# Designing a minibinder for a DUF1851 domain-containing protein from Bacteroidota

Target sequence: MNTEIFKQISIRGRFAFGLTCVEKIIDHYRIKDALLDSVIEGFWRFTSAEKWGEYEGYLYNRDPDCVLSDFPSLKIQPEKKHEFGYDDISYSELESIYELYLKLPPHITGILTHLTTIANSNISAGCGEYSECTFAPTLEILAIIEDFDTIDFYKPADFLFSGFDQQSGWGDEFSKADIERKK

Starting binder sequence: GGVLTRKALKMLRLYKRQAEIYLRYLIRENKKNLEEKIEEKIEEIKESFTEQVREYYKKASEERREEIIEEGKEVLEEIKEEMKEKIREYQ

A model of the two together, with the target as the first chain:
Amino acid sequence: MNTEIFKQISIRGRFAFGLTCVEKIIDHYRIKDALLDSVIEGFWRFTSAEKWGEYEGYLYNRDPDCVLSDFPSLKIQPEKKHEFGYDDISYSELESIYELYLKLPPHITGILTHLTTIANSNISAGCGEYSECTFAPTLEILAIIEDFDTIDFYKPADFLFSGFDQQSGWGDEFSKADIERKK
Amino acid sequence: GGVLTRKALKMLRLYKRQAEIYLRYLIRENKKNLEEKIEEKIEEIKESFTEQVREYYKKASEERREEIIEEGKEVLEEIKEEMKEKIREYQ
Repeated sequence: MNTEIFKQISIRGRFAFGLTCVEKIIDHYRIKDALLDSVIEGFWRFTSAEKWGEYEGYLYNRDPDCVLSDFPSLKIQPEKKHEFGYDDISYSELESIYELYLKLPPHITGILTHLTTIANSNISAGCGEYSECTFAPTLEILAIIEDFDTIDFYKPADFLFSGFDQQSGWGDEFSKADIERKK
Repeated sequence: GGVLTRKALKMLRLYKRQAEIYLRYLIRENKKNLEEKIEEKIEEIKESFTEQVREYYKKASEERREEIIEEGKEVLEEIKEEMKEKIREYQ
């Protein structure tokens, strides 16, 4: 697979690519789960979020590594939820997401973890030539999807409409629906 | 410690993950000057952490924000040295 093409694709485009991979894997396993649908819908907001700094906290609180690491402690001491920064999610909802992530195929939670890394790695002045810190987790996603020979994933080139020349590498805003029209 | 909030500790854990993924990429691509690249990445992370703390805690006192920033930078230095040791063992 030509991974170099991602250097021409914005951070939002790289994120969208990975999220479409998650959706294809969900379909492959025929997973029907309304909470999962809600989590995925929340991730899609990244492609259109104007204030991604605030949205960054939203993704951290749904990052599988964070949730899976933090919730066991919160189960013992639920009063510490605020101290962990889970202010935008109730204890009950966080517990449900934790249980969901435990049962999901690790390909799905693995890609979601890399997506939060892509979204949140714009943490320094300048993205550099091609944003190596978001390119690296994009390559991790490509490695994960290699396990699936029969899934018709979107191609990297399908995301060239979201060019790295847009918005200092971040990409212009777009919706999930725009992908089929713009690819 | 008691200076860093749980939120700040979560940020630092996520930054550590970002740096580790970056190092894995550098090794996989057979890049040169790995220690220098990690030093530069950690300095970029320190700047971003500073900006995030100032924005997230903008209603706290300046003294409190600076305490969180300085303690976080010390944690990032420890992360940097840990990663440099891994590079030396790899080489």

All structures and binding effects described here are computational predictions, with no experimental measurement behind them.

## 1. K7R+E55K

What happens when binder K7 in helix 1 becomes arginine and E55 in helix 2 becomes lysine?

Result: The variant is expected to be a stronger binder and becomes the parent. R7 keeps the backbone hydrogen bond to target E83, and adds packing against G85 and a salt bridge to D87. Where E55 had no stable contact, K55 pairs with target E56 and hydrogen-bonds to the G53 backbone. Both edits plausibly suit this acidic surface, so the credit cannot be divided.

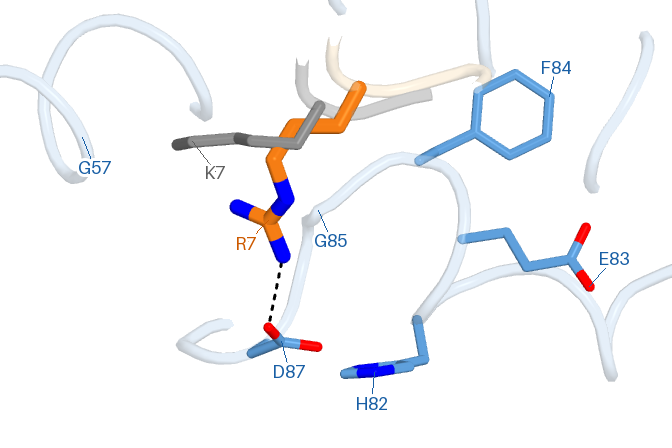
K7R near target E83, G85 and D87, with the old side chain gray, the new one orange and target residues blue. The close-ups each come from a single predicted structure, whose polar contacts are dashed; the text counts only contacts that most of the models share.

## 2. Q18A+E51A

How does the binder fare with a polar side chain in each helix trimmed to alanine?

Result: Predicted binding is about the same, and the parent stays. Binder Q18 hydrogen-bonded to the target N120 backbone and lay against S121, whereas A18 only grazes T117 and S121. A51 loses the hydrogen bond to target S124. These bonds seem dispensable, though new contacts elsewhere with target Y130 and C133 may compensate.

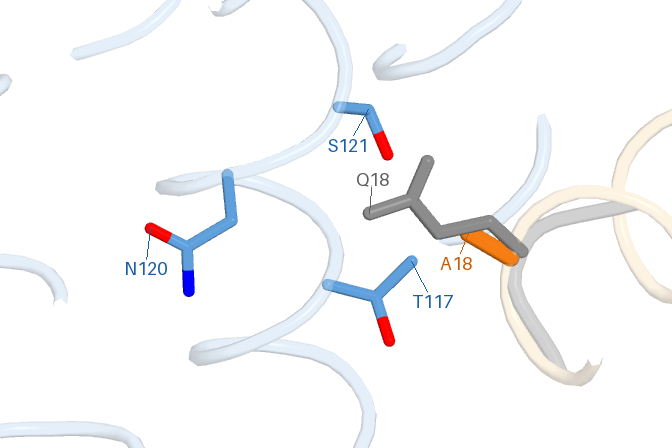
Q18A beside target T117, N120 and S121.

## 3. Q18I+Y56R

What follows from isoleucine at binder position 18 and arginine at 56, in helix 2?

Result: The pair is expected neither to help nor to hurt, and is not kept. I18 still rests against target S121, but its hydrocarbon side chain cannot hydrogen-bond to N120. Binder R56, like the tyrosine before it, only brushes target E56. Position 18 again appears tolerant.

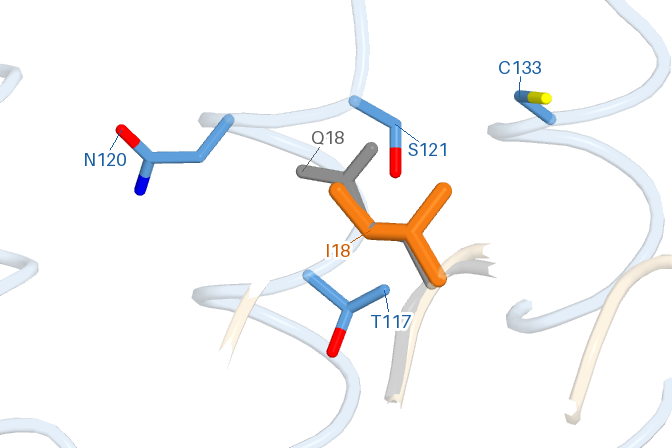
Q18I with target T117, N120, S121 and C133.

## 4. I21S+R24K

What do serine and lysine do at these positions in binder helix 1?

Result: This variant is expected to be a much weaker binder and is dropped. I21 nestled against target H114, A136 and P137, while the small, polar serine makes only glancing contact with A136 and E140. K24 keeps the positive charge but loses the salt bridge to target E140, and the binder shifts position. Lost nonpolar packing, lost charge pairing or both could be responsible.

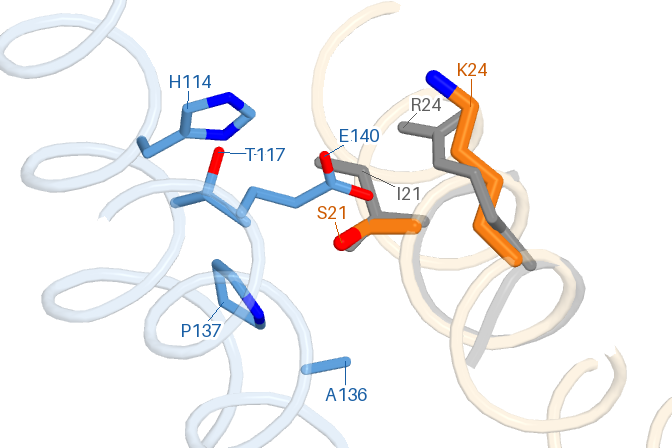
I21S+R24K near target H114, A136, P137 and E140.

## 5. R28I+Y56P

How do isoleucine late in binder helix 1 and proline in helix 2 compare with the parent?

Result: They are expected to hurt severely, so the parent stands. The contacts explain little: R28 only skimmed target L139 and E140, binder Y56 only skimmed target E56 and G57, and neither replacement holds a contact. Proline lacks the amide hydrogen a helix needs, so damage to helix 2 is plausible, though R28I may contribute.

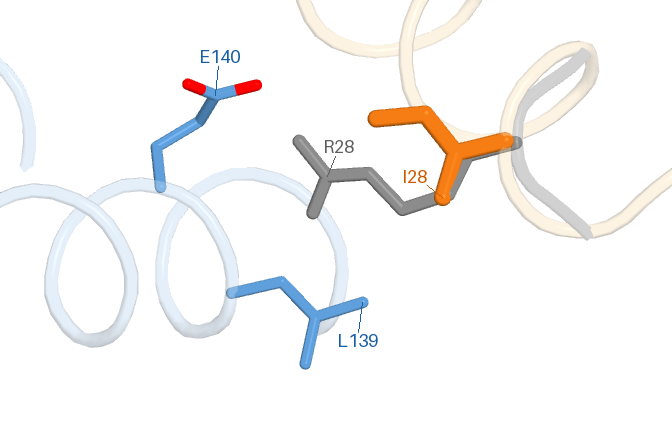
R28I beside target L139 and E140.

## 6. N30G+S48D

What is the effect of glycine in the binder's loop together with aspartate in helix 2?

Result: No real change in binding is expected, and neither edit is kept. Position 30 has no stable target contact either way. S48 hardly reached target S124, while D48 hydrogen-bonds to its side chain and backbone and lies against N122. Binder E51 meanwhile loses its bond to S124, so one polar contact may simply replace another.

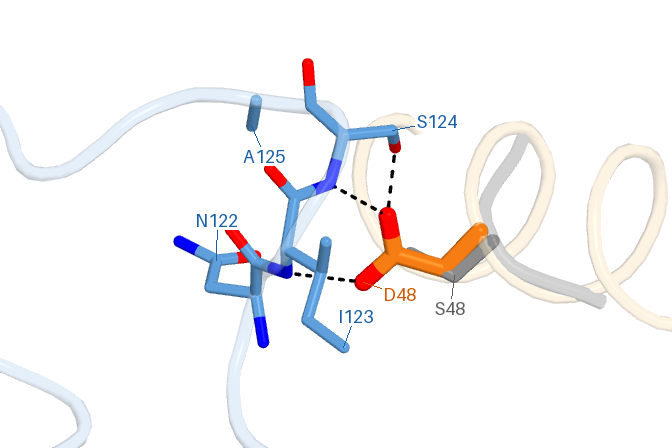
S48D alongside target N122, I123, S124 and A125.

## 7. R6V+R17Y

What if two arginines in binder helix 1 give way to uncharged residues?

Result: The variant is expected to bind about as well, in a different pose, and the parent remains. R17 formed salt bridges with target D63 and D65, hydrogen-bonded to T116 and T117, and lay against T113. Y17 instead hydrogen-bonds to target E132 and meets C133 and A136, while position 6 moves from target F84 to C66. A similar outcome can thus hide a rearranged interface.

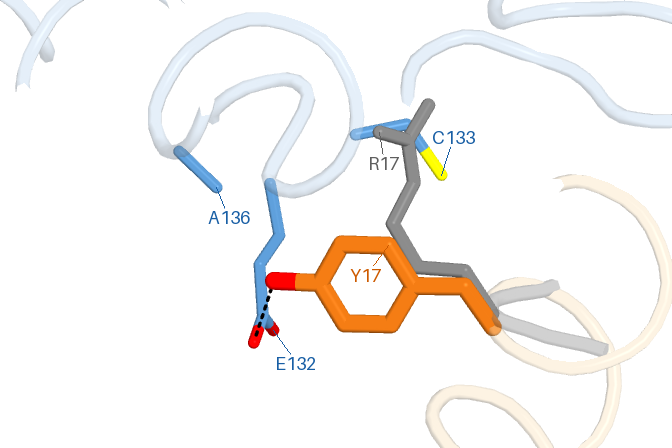
R17Y near target E132, C133 and A136, with the old binder laid onto the new pose.

## 8. R7I+K31A

How does the binder respond to nonpolar residues at helix position 7 and loop position 31?

Result: A weaker binder is expected, and the edits are discarded. I7 still touches target G85 but loses the salt bridge to D87 and the backbone bond to E83. A31 gives up the salt bridge to target E132. Removing positive charges that face acidic residues is a likely cause, though neither edit is tested alone.

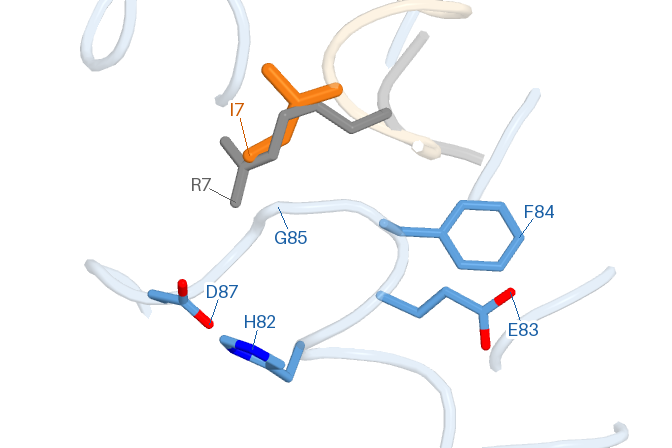
R7I with target E83, G85 and D87.

## 9. Y15P+R17P

What comes of placing two prolines midway along binder helix 1?

Result: The edits are expected to hurt greatly and are set aside. In the parent, Y15 only grazes target Y60, while R17 engages D63, D65, T116 and T117. The variant cannot be placed reliably on the target, so its contacts are unknown. Since R17 can be replaced without a predicted penalty, disruption of the main binding helix is the likelier explanation.

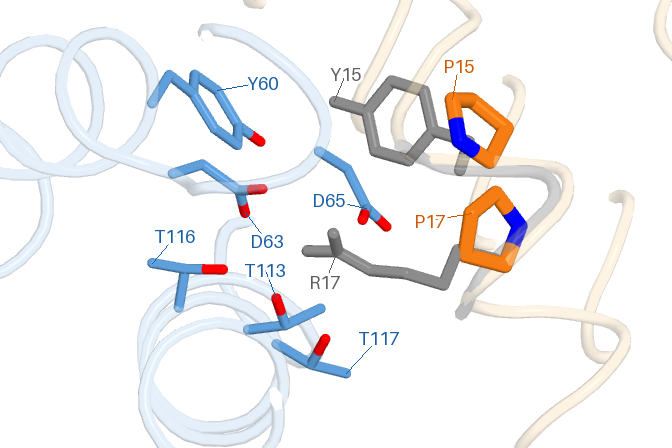
Y15P+R17P near target Y60, D63, D65 and T117, with the variant laid onto the parent's pose.

## 10. R7N+K10D

What do asparagine and aspartate bring to the start of binder helix 1?

Result: The variant is expected to be a far weaker binder, leaving the parent in place. R7 paired with target D87, and K10 lay against C66 while hydrogen-bonding to N61 and the F84 backbone. No trustworthy pose emerges for the variant. Both replacements are shorter, and D10 brings negative charge toward an acidic region, which probably makes the pair a poor match.

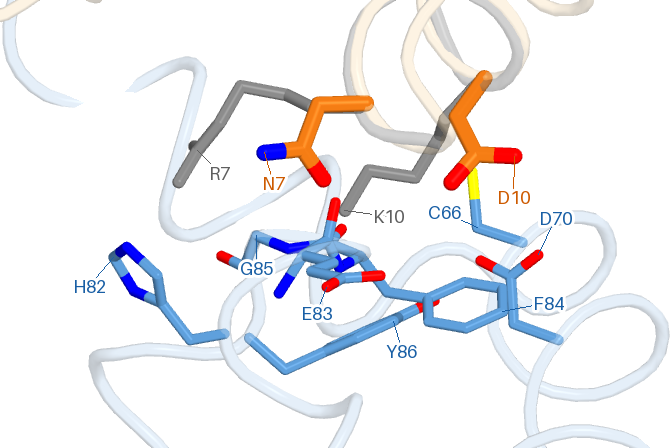
R7N+K10D near target C66, D70, E83 and F84, with the variant laid onto the parent's pose.

## 11. R7H+E47R

How does histidine at binder position 7 perform alongside arginine at 47, in helix 2?

Result: Expected binding is essentially unchanged, so the parent is retained. H7 loses the salt bridge to target D87 but keeps the E83 backbone bond and G85 contact, adding a hydrogen bond to Y60 and packing against F84. These may offset the loss. Position 47 forms no lasting target contact before or after.

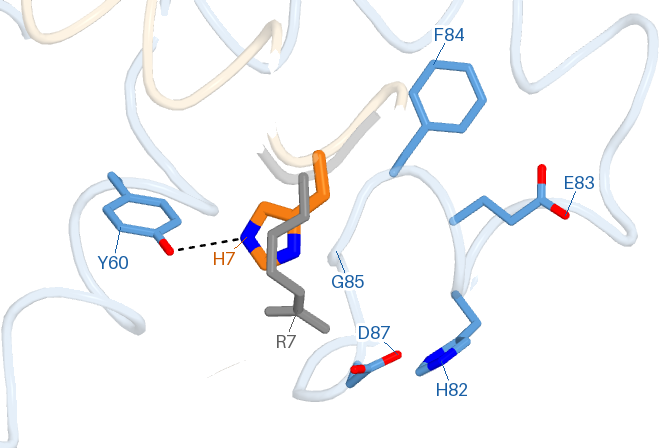
R7H among target Y60, E83, F84, G85 and D87.

## 12. L14M+I21M

What happens when methionine replaces two branched nonpolar residues in binder helix 1?

Result: This pair is expected to hurt badly and is not adopted. L14 sat against target Y60 and C66, and I21 against H114, A136 and P137, but the variant's placement is too uncertain to assign contacts. Methionine is also nonpolar, yet longer and more flexible, suggesting that shape matters at one or both sites.

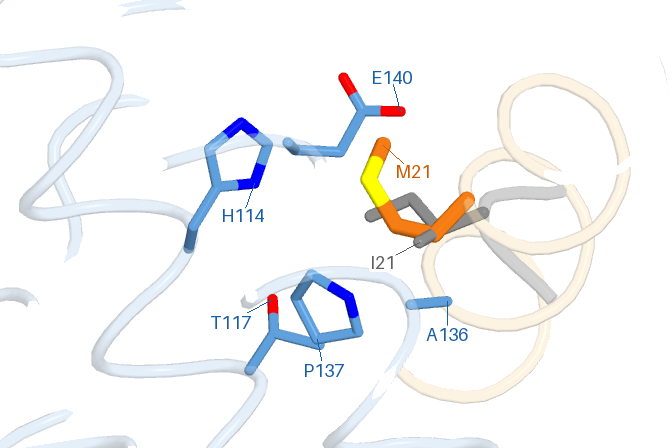
I21M near target H114, A136 and P137.

## 13. E44L+E51N

What follows when two glutamates in binder helix 2 lose their charge?

Result: The variant is expected to bind much like the parent, which stays. L44 settles against target A125, which E44 scarcely reached, while N51 loses the hydrogen bond to S124. Binder Y22 and K41 also gain contact with target C133. These exchanges appear to count for little overall.

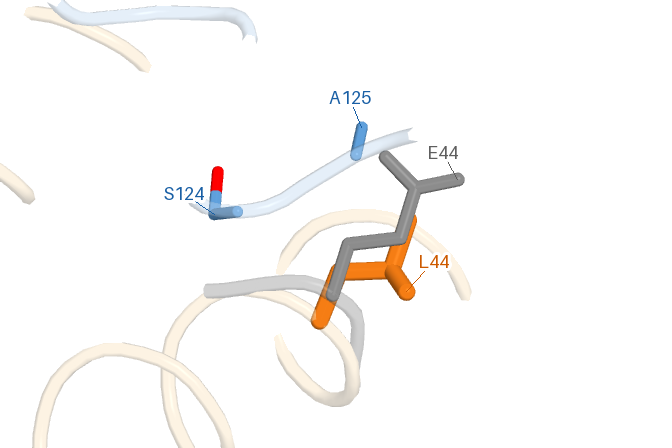
E44L beside target S124 and A125.

## 14. R7K+R17M

What if binder position 7 returns to lysine while position 17 becomes methionine?

Result: The edits are expected to be roughly neutral, though the pose differs, and they are not carried forward. K7 leaves target E83 and D87, lying against Y60, C66 and Y86 and hydrogen-bonding to N61 and the G85 backbone. M17 trades the arginine's polar network for contact with target C133. With the binder repositioned, this does not isolate the value of R7.

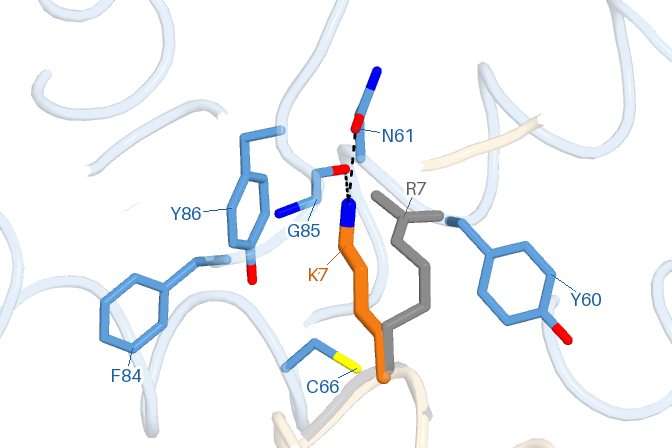
R7K among target Y60, N61, C66, G85 and Y86, with the old binder laid onto the new pose.

## 15. R17T+K31F

How do threonine in binder helix 1 and phenylalanine in the loop affect binding?

Result: Neither a stronger nor a weaker binder is expected, and the parent holds. The pose differs again: T17 meets target C133 in place of D63 and D65, and F31 loses the E132 salt bridge without finding another partner. Tyrosine, methionine and threonine at 17 all accompany a changed pose, suggesting that R17 helps set the binder's position.

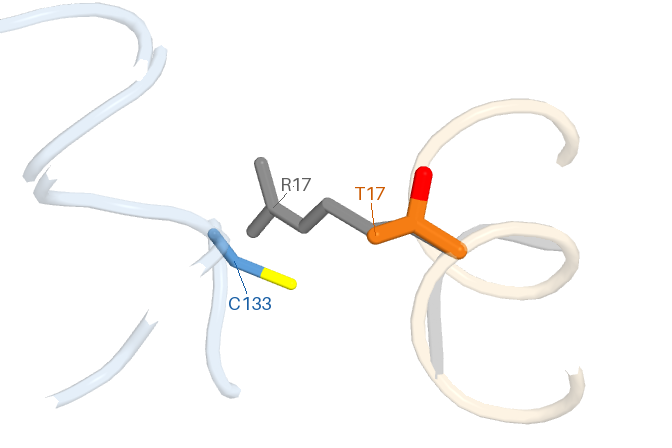
R17T beside target C133, with the old binder laid onto the new pose.

## 16. R6K+I21P

What is the outcome of lysine at 6 and proline at 21 in binder helix 1?

Result: Together they are expected to hurt heavily and are rejected. K6 keeps contact with target F84 and adds E83. P21 touches target A136 and E140 but loses H114 and P137, and neighboring binder Y22 loses its hydrogen bond to E132. The proline is the likelier culprit, since it can both distort the helix and spoil the packing.

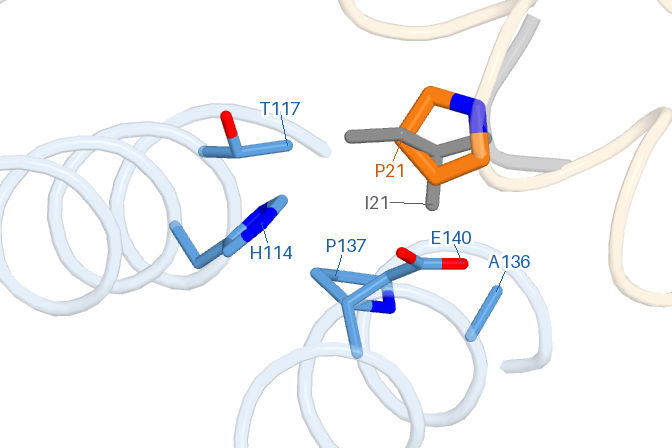
I21P with target H114, A136, P137 and E140.

## 17. R6L+K41L

How does leucine fare in place of a basic residue in each binder helix?

Result: The variant is expected to be a stronger binder and becomes the parent. R6 leaned on target F84, while L6 also lies against K80 and E83. Leucine plausibly suits the aromatic ring and avoids positive charge near K80. L41, like K41, only brushes the target, but binder Y22 gains contact with C133 and Y25 a hydrogen bond to E132. Either edit may contribute.

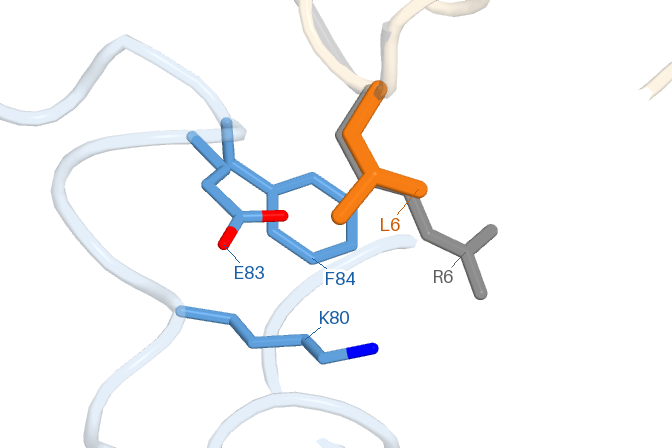
R6L against target K80, E83 and F84.

## 18. Y22P+R28P

What do prolines do toward the end of binder helix 1?

Result: A much weaker binder is expected, so the parent is kept. P22 touches target E132, C133 and A136 but lacks the tyrosine's hydrogen bond to E132, and P28 loses contact with L139. Contacts also change as far away as binder L6 and K10, consistent with a disturbed helix.

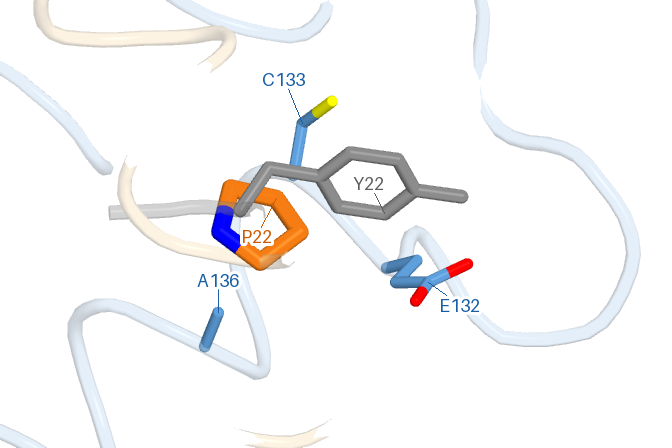
Y22P beside target E132, C133 and A136.

## The final design

The best design is variant 17, which carries R6L+K7R+K41L+E55K. It is expected to be a much stronger binder than the starting design, and its interface is predicted with confidence.

Final binder sequence: GGVLTLRALKMLRLYKRQAEIYLRYLIRENKKNLEEKIEELIEEIKESFTEQVRKYYKKASEERREEIIEEGKEVLEEIKEEMKEKIREYQ

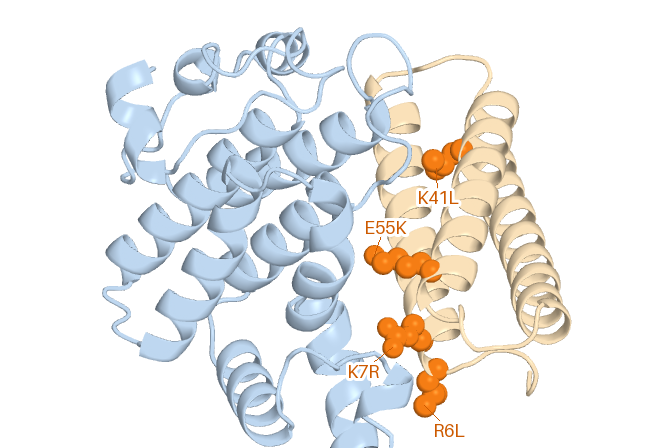
The final complex, with the target pale blue, the binder pale orange and side chains that differ from the start as orange spheres.

## What this target wants from a binder

The predictions favor an unbroken helix 1 carrying most of the interface. Its nonpolar contacts come from binder L6 against target F84, L14 against Y60 and C66, and I21 against H114, A136 and P137. Binder Y22 and Y25 add aromatic packing and hydrogen bonds around target E132.

Around these, the predictions favor long, basic side chains. Binder R7, R13, R24 and K31 pair with target D87, D70, E140 and E132, respectively, while K10 hydrogen-bonds to N61 and the F84 backbone. R17 pairs with target D63 and D65 and seems to matter more for pose than for predicted strength. Histidine appears acceptable at 7, and binder positions 18, 44, 48 and 51 tolerate the changes tried.

The predictions argue against proline in either helix, replacing I21, methionines at 14 and 21 together, and short neutral or acidic residues at 7 and 10 together. Because every edit comes paired with another, these preferences for individual positions remain inferences.